Scientist: The target is a bacterial DNA-binding transcriptional regulator, possibly a single domain of it: MKRRERHATPDISLLSSIMAAIDNPEDMAVFLIDLCTPTELEALADRWRVVPLLNEGMSYRKVREVSGVSVTTIGRVARYMGTGVGGYDLGLDIMEKLGLKDEVVEKALAEAEAAEKAEEKK

The starting minibinder is: SLSYDQLLDIAYEVLDSFKKGNPEKTISSMMQLYGAEIEDEKLRSLVGGMIAVYSYMVENGDFSEESTWAFEDLVIEAIERLEAKIKEEAAQ

Modelled complex:
């Protein structure tokens, strides 16, 4: 018997090919802005912002505080980092390879280091 | 009587300790919420619910994705309600 998955990944092969051919972040931003509704674009941006924060081992409370992203979205991202198809790991590997930095993550790590030094001097 | 900010800290500890696999801390944090005499009826219901679900999971050894996510969703809903209550207090 043939079983149809109701939540299977849609066929995105043409979209993926176009995105892979875009070779700079400015053109990619133009493409995403027109492709997405504002709500969809915000959701994508929020999900990616959370990934490096969780990857650094930050608590959900800290991630919520530094990112402004809802705890519902944070929980969803965490689930997919553990049970997804490896897309978030791919993105993290690209960040590392290209030396890209997330300002929110860098600021949060600097604040944690400063707080640790202040406690040690007490 | 704990403030909503203090309850929020404890609720995040429930979630964070659960995700880290620390059942002792998960339980103690939930008991702090339970003993806090929360006035908000919905919030009390969520605290009772997370305790009931976690107890079921432990008693039956059921740490499937379904049970885990059901527990997490109750904690997350409590956190969101606490954030809403804190925002309400700030607007007064």
């Amino acid at each position: 018997m043939k079983r149809r998955e109701r939540h299977a990944t849609p066929d995105i092969s043409l979209l993926s090919s176009i995105m892979a051919a875009i070779d700079n972040p400015e053109d990619m931003a133009v493409f995403l802005i027109d492709l997405c509704t504002p709500t969809e674009l915000e959701a994508l941006a929020d999900r990616w912002r959370v990934v490096p924060l969780l990857n650094e081992g930050m608590s959900y409370r800290k991630v919520r505080e530094v990112s402004g992203v809802s705890v519902t979205t944070i929980g969803r991202v965490a689930r997919y980092m553990g049970t997804g198809v490896g897309g978030y790991d791919l993105g993290l590997d690209i960040m590392e390879k290209l030396g890209l930095k997330d300002e929110v993550v860098e600021k949060a790590l600097a604040e944690a280091e400063a707080a640790e030094k202040a406690e040690e001097k007490k | 009587s704990l403030s909503y900010d203090q309850l929020l800290d404890i609720a995040y500890e429930v979630l964070d300790s659960f995700k880290k696999g620390n059942p002792e801390k998960t339980i103690s944090s939930m008991m702090q919420l339970y003993g806090a005499e929360i006035e908000d009826e919905k919030l009390r219901s969520l605290v009772g619910g997370m305790i009931a679900v976690y107890s079921y999971m432990v008693e039956n050894g059921d740490f499937s994705e379904e049970s885990t996510w059901a527990f997490e969703d109750l904690v997350i809903e409590a956190i969101e309600r606490l954030e809403a209550k804190i925002k309400e207090e700030a607007a007064q």

Colleague: All structures and binding outcomes here are computed, not measured.

Scientist: Is the binder worse after p.Trp69Asp/p.Ile76Phe/p.Ala90Glu?

Colleague: No, it is predicted to bind better and becomes the template for further mutations. On binder helix 4, Trp69 rests against target Arg79, whereas Asp69 forms salt bridges with target Arg76 and Arg79. Phe76 keeps isoleucine's contacts with target Val71 and Thr72 and adds Gly75. Glu90 makes no lasting contact. Charge pairing and fuller packing may both help.

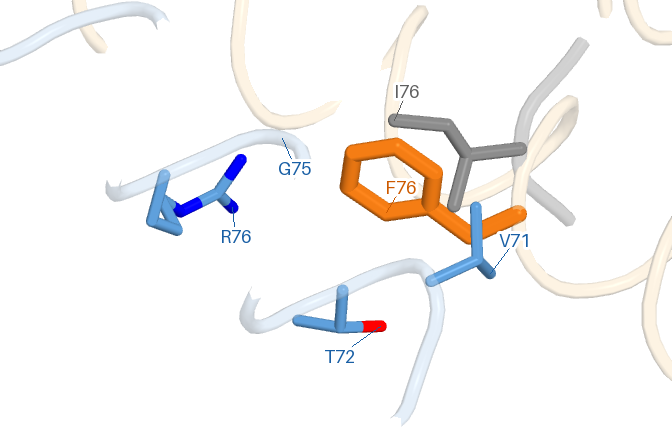
Binder p.Ile76Phe near target Val71, Thr72, Gly75 and Arg76, with old side chains gray, new ones orange and target residues blue. The close-ups each come from a single predicted structure, whose polar contacts are dashed; the discussion ignores those that don't recur across predictions.

Scientist: Suppose we swap in p.Glu80Lys/p.Glu83Asn. Is that an upgrade?

Colleague: No, a large predicted downgrade, with no reliable binding arrangement. In the template, helix 4's Glu80 lies against target Val71 and Glu83 pairs with target Arg64. Losing these acids probably suits the arginine-rich surface poorly.

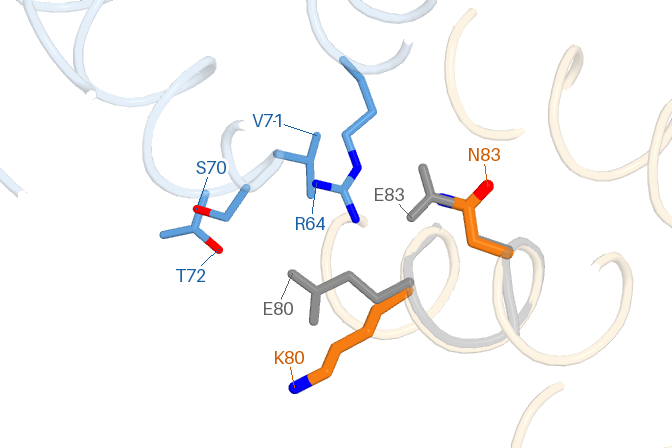
Binder p.Glu80Lys/p.Glu83Asn overlaid on the template's pose, near target Arg64, Ser70, Val71 and Thr72.

Scientist: Does p.Asp16Glu/p.Asp69Trp give better affinity?

Colleague: Yes, better predicted affinity, so this is the new template. On binder helix 1, Asp16 only grazes target Tyr60, while the longer Glu16 hydrogen-bonds to its backbone. Trp69 gives up the salt bridges to lie against target Arg79. The binder also shifts: its Asp73 pairs with that arginine and its Glu80 bonds to target Thr72's backbone, though some helix 1 contacts go. Neither mutation can take sole credit.

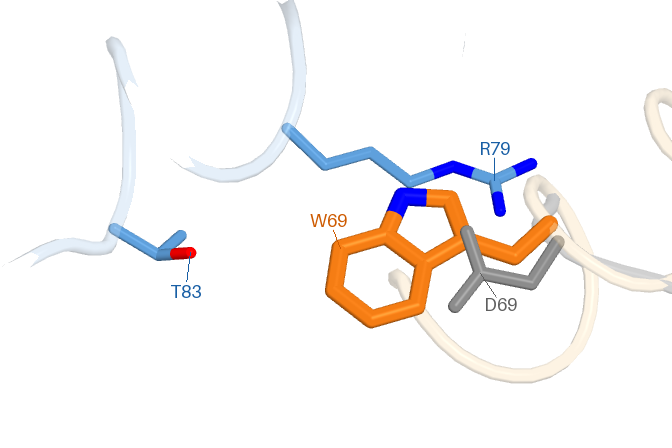
Binder p.Asp69Trp near target Arg79 and Thr83, with the old binder overlaid on the new pose.

Scientist: How does p.Glu13Asp/p.Glu16Asp/p.Phe76Pro compare with the template?

Colleague: It probably underperforms badly, and its placement is uncertain. Binder Glu13 has no steady contact to lose, and Asp16 is tolerated in earlier designs. That makes Pro76 the main suspect: proline disrupts helices, and it replaces a ring touching target Tyr60, Val71, Thr72 and Gly75.

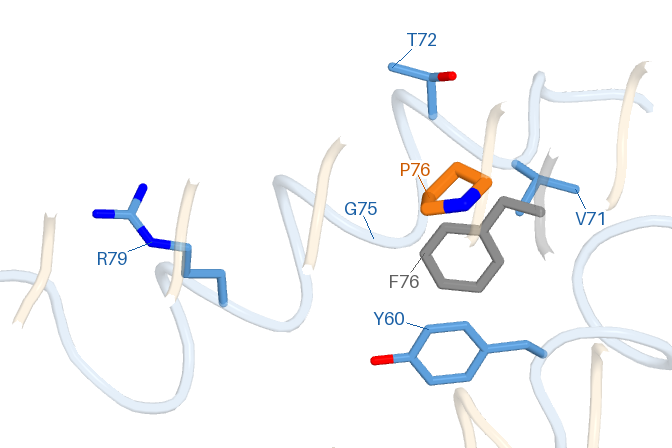
Binder p.Phe76Pro near target Tyr60, Val71, Thr72, Gly75 and Arg79.

Scientist: Is the effect of p.Leu15Val/p.Glu80Lys positive, negative or null?

Colleague: Negative, by prediction, so the template stays. Helix 1's Val15 still touches target Tyr60, as leucine does. Binder Lys80 leans on target Val71 but loses glutamate's hydrogen bonds to target Thr72. That loss, the charge reversal or valine's weaker helix preference could be responsible.

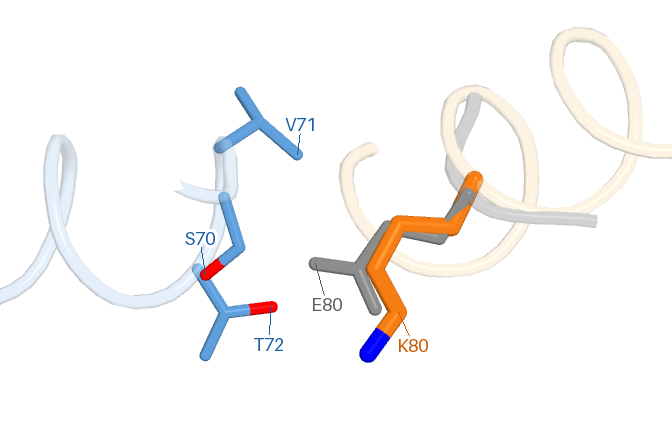
Binder p.Glu80Lys near target Ser70, Val71 and Thr72.

Scientist: Does p.Leu8Phe/p.Glu83Leu make a worse binder?

Colleague: Yes, much worse in the prediction, which finds no convincing complex. Helix 1's Leu8 only brushes target Arg61, while leucine at binder position 83 cannot form the salt bridge to target Arg64. As with Asn83, losing that acid is a plausible cause, though the bulkier Phe8 may contribute.

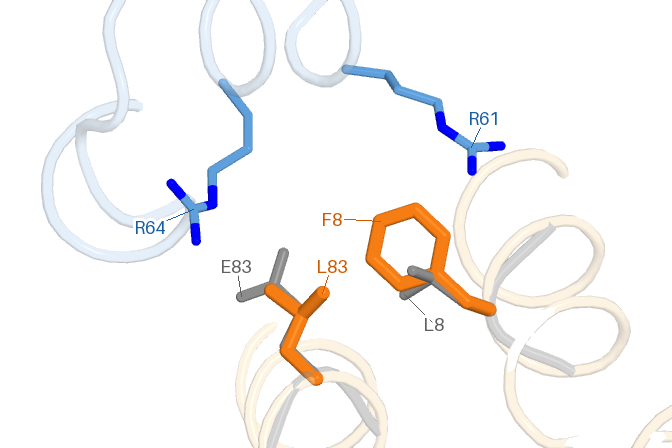
Binder p.Leu8Phe/p.Glu83Leu overlaid on the template's pose, near target Arg61 and Arg64.

Scientist: Would p.Lys19Arg/p.Arg44Lys/p.Trp69Asp be an upgrade?

Colleague: Yes, a predicted upgrade, and it becomes the template. Helix 1's Lys19 touches target Tyr60; Arg19 also reaches target Ala78 and Arg79, despite the latter's like charge. Asp69 again bridges target Arg76 and Arg79, and binder Asp5, Leu8 and Tyr12 regain contacts around target Tyr60 and Arg61. Position 44, on binder helix 3, has no steady contact. Both directions of the Trp/Asp exchange appear in improved designs, so its value may depend on accompanying mutations.

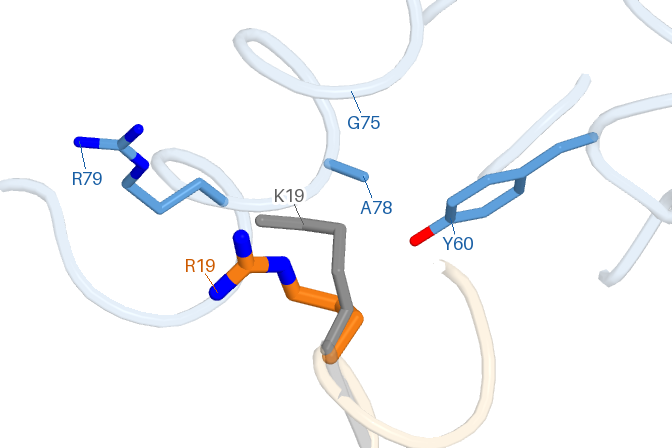
Binder p.Lys19Arg near target Tyr60, Gly75, Ala78 and Arg79, with the old binder overlaid on the new pose.

Scientist: Does p.Glu16Met/p.Glu72Ala/p.Phe76Ile improve affinity?

Colleague: No, predicted affinity is far poorer, without a dependable pose. The binder gives up Glu16, which bonds to target Tyr60's backbone, Glu72, which pairs with target Arg76 and Arg79 from helix 4, and the Phe76 ring. The starting design accommodates Ile76, so the lost polar contacts may matter more.

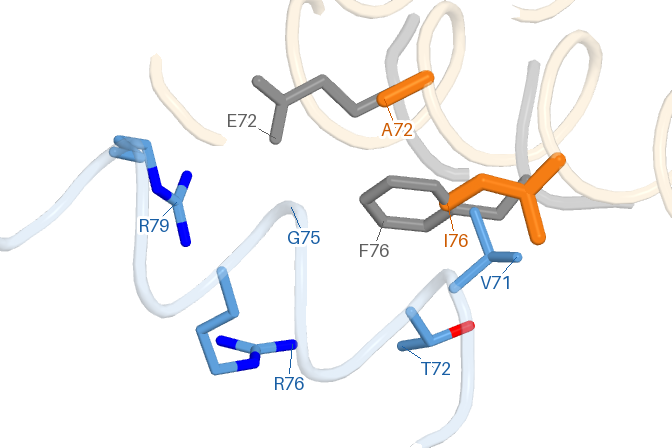
Binder p.Glu72Ala/p.Phe76Ile near target Val71, Thr72, Gly75, Arg76 and Arg79.

Scientist: How do you rate p.Glu16Gln/p.Val58Thr/p.Thr68Ile?

Colleague: It probably matches the template, which we keep. Binder Gln16 preserves the contact with target Ser59 and the backbone bond to Tyr60, suggesting that hydrogen bonding matters more than charge here. Binder position 58, on helix 3, makes no lasting contact, and helix 4's Ile68 only skims target Arg79, where threonine packs.

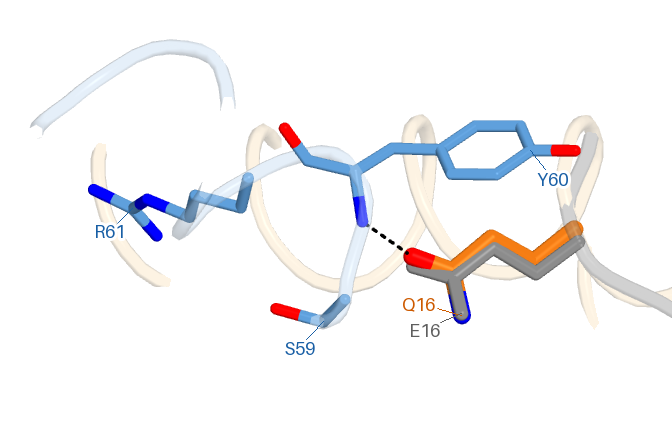
Binder p.Glu16Gln near target Ser59, Tyr60 and Arg61.

Scientist: What effect does p.Glu72Arg/p.Asp73Glu have on affinity?

Colleague: A strongly negative predicted one, leaving the docking unresolved. Binder Glu72 pairs with target Arg76 and Arg79, and Asp73 with that same Arg76. An arginine facing these positive charges is likely repelled, while the longer Glu73 cannot be judged separately.

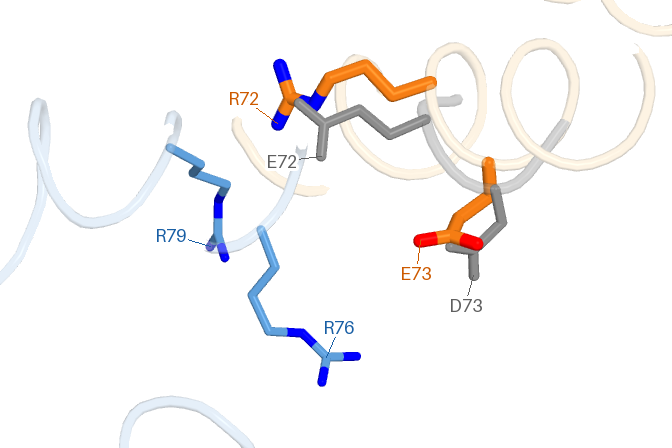
Binder p.Glu72Arg/p.Asp73Glu near target Arg76 and Arg79.

Scientist: Is the binder worse with p.Tyr12Glu/p.Glu65Asp?

Colleague: Yes, it is expected to bind far worse, and no trustworthy pose emerges. Helix 1's Tyr12 nestles against target Tyr60, Arg61 and Val71, which glutamate probably cannot cover as a ring does. Shortening helix 4's Glu65 may also cost its hydrogen bond to target Tyr80.

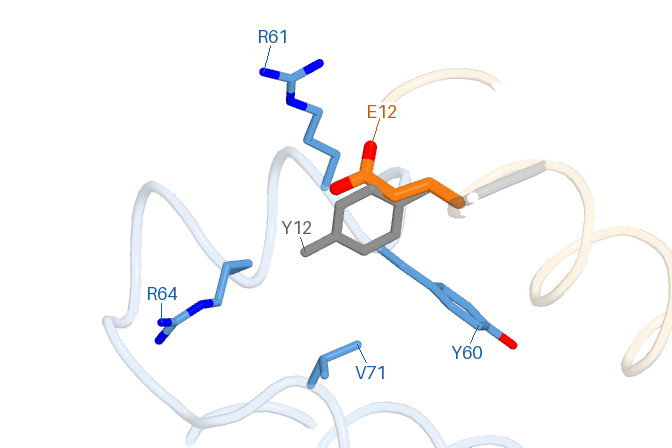
Binder p.Tyr12Glu overlaid on the template's pose, near target Tyr60, Arg61, Arg64 and Val71.

Scientist: Suppose we try p.Phe76Leu/p.Glu83Ala. An upgrade?

Colleague: No, a steep predicted downgrade, with the binder's position in doubt. Leucine offers less surface than binder Phe76 to target Val71, Thr72 and Gly75, and alanine cannot pair with target Arg64. Every replacement of binder Glu83 so far fares badly, though always alongside another mutation.

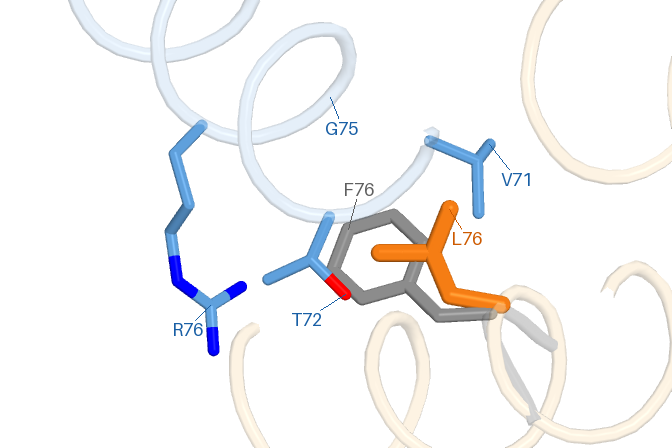
Binder p.Phe76Leu overlaid on the template's pose, near target Val71, Thr72, Gly75 and Arg76.

Scientist: Does p.Asp9Asn/p.Tyr12Gly/p.Thr68Phe give better affinity?

Colleague: No, much poorer computed affinity and no credible complex. The binder loses the Asp9 charge that pairs with target Arg61 and the Tyr12 ring beside it, and glycine may loosen helix 1. Binder Phe68 could also crowd target Arg79. Any of these might contribute.

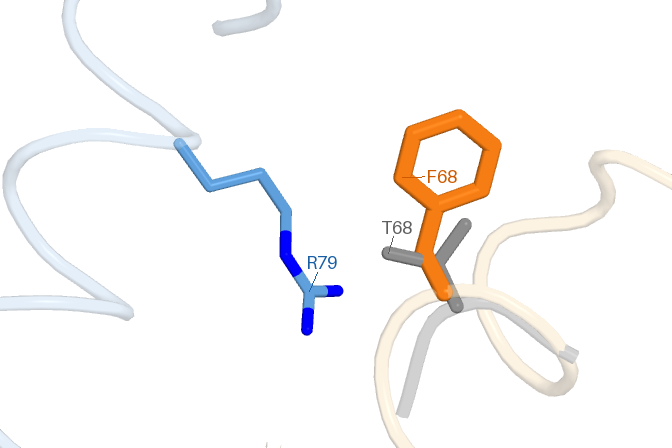
Binder p.Thr68Phe overlaid on the template's pose, near target Arg79.

Scientist: How does p.Asp69Glu/p.Glu72Asp/p.Phe76Met compare?

Colleague: It probably falls far short of the template. Binder Glu69 hardly reaches target Arg79, and Asp72 keeps only its bridge to that residue. These positions and binder Asp73 all lose their pairing with target Arg76, while Met76 misses target Gly75. The charges are unchanged, so side-chain length and shape seem to matter.

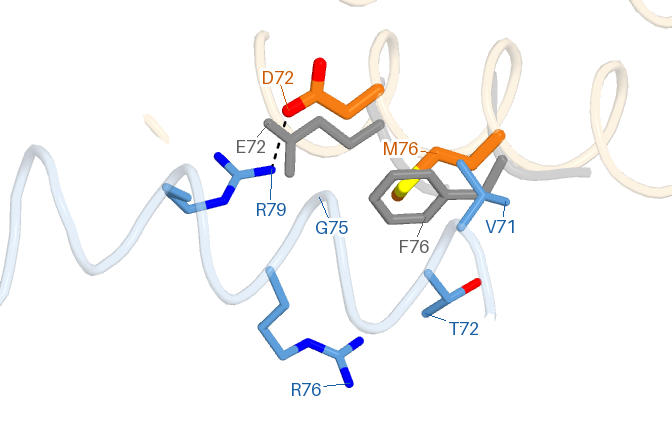
Binder p.Glu72Asp/p.Phe76Met near target Val71, Thr72, Gly75, Arg76 and Arg79.

Scientist: Is p.Tyr12Gln/p.Glu16Ile positive, negative or null?

Colleague: Strongly negative in the prediction, with no well-defined pose. Both binder positions meet target Tyr60 in the template. Gln12 lacks the ring, and Ile16's side chain cannot hydrogen-bond, which probably weakens helix 1's hold there.

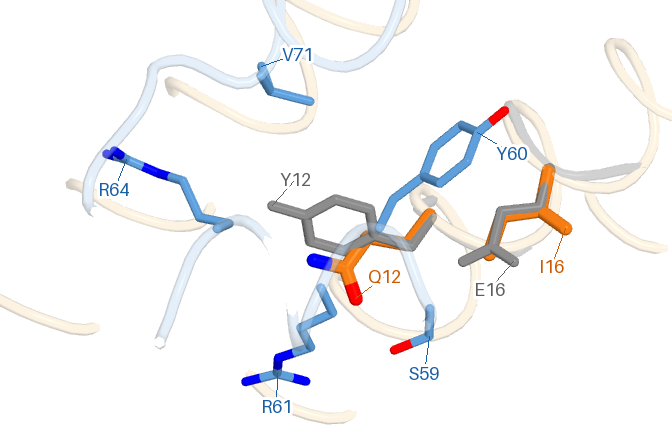
Binder p.Tyr12Gln/p.Glu16Ile overlaid on the template's pose, near target Ser59, Tyr60, Arg61, Arg64 and Val71.

Scientist: Does p.Asp9Glu/p.Arg19Asp/p.Asp69Trp leave a worse binder?

Colleague: Yes, predicted binding is worse. Binder Glu9 keeps the bridge to target Arg61. Binder Asp19 hydrogen-bonds to target Tyr60 but no longer reaches Ala78 or Arg79, and Trp69 trades its salt bridges for packing on target Arg76. Those losses may outweigh removing the like-charge encounter.

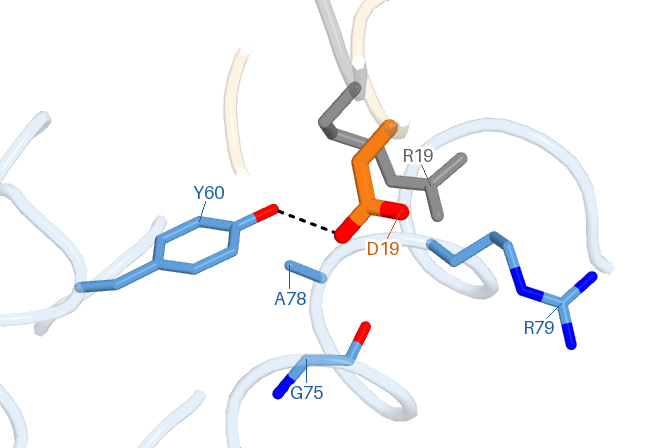
Binder p.Arg19Asp near target Tyr60, Gly75, Ala78 and Arg79.

Scientist: Would p.Tyr12Phe/p.Asp69Glu be an upgrade?

Colleague: No, a predicted downgrade. Binder Phe12 keeps tyrosine's contacts and adds target Arg64. Binder Glu69 pairs with target Arg79 but not Arg76, which also loses its bridge to binder Glu72. The weakened charge network is the likelier cause, though the missing hydroxyl is not tested alone.

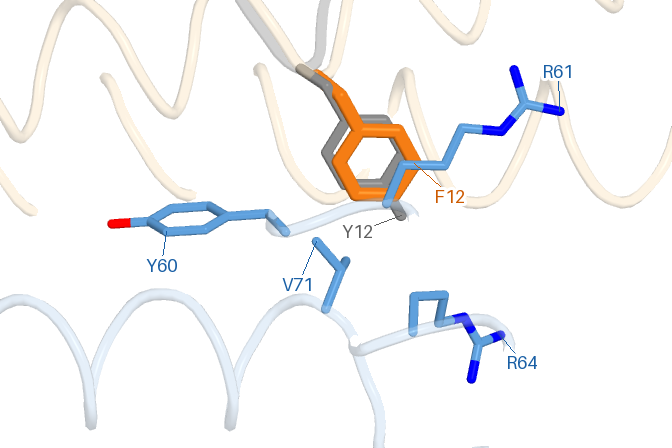
Binder p.Tyr12Phe near target Tyr60, Arg61, Arg64 and Val71.

Scientist: Which design comes out best?

Colleague: The template from the seventh step, with a confidently modelled interface and far better predicted binding than the start. It carries p.Asp16Glu/p.Lys19Arg/p.Arg44Lys/p.Trp69Asp/p.Ile76Phe/p.Ala90Glu: SLSYDQLLDIAYEVLESFRKGNPEKTISSMMQLYGAEIEDEKLKSLVGGMIAVYSYMVENGDFSEESTDAFEDLVFEAIERLEAKIKEEEAQ

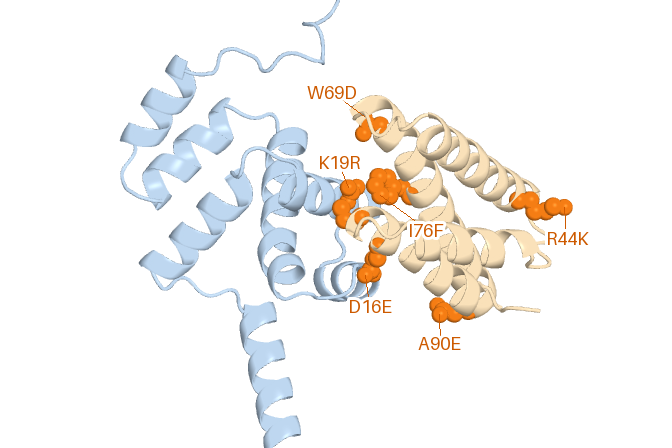
The final complex, with the target pale blue, the binder pale orange and side chains differing from the start as orange spheres.

Scientist: What does this target want from a binder?

Colleague: The predictions favor acids facing its arginines and rings against its less polar patches, presented by binder helices 1 and 4. Binder Asp5 and Asp9 meet target Arg61, binder Glu83 meets target Arg64, and binder Asp69, Glu72 and Asp73 engage the target's Arg76 and Arg79 patch.

Around target Tyr60, they favor an aromatic residue at binder position 12, glutamate or glutamine at 16, and a long side chain such as arginine at 19. Binder Phe76 covers target Val71, Thr72 and Gly75, with Glu80 alongside.

They disfavor removing or reversing the helix 4 acids, exchanging their lengths at 69 and 72, losing either ring, and putting proline or glycine into the contact helices. Because every step combines mutations, these preferences remain inferences.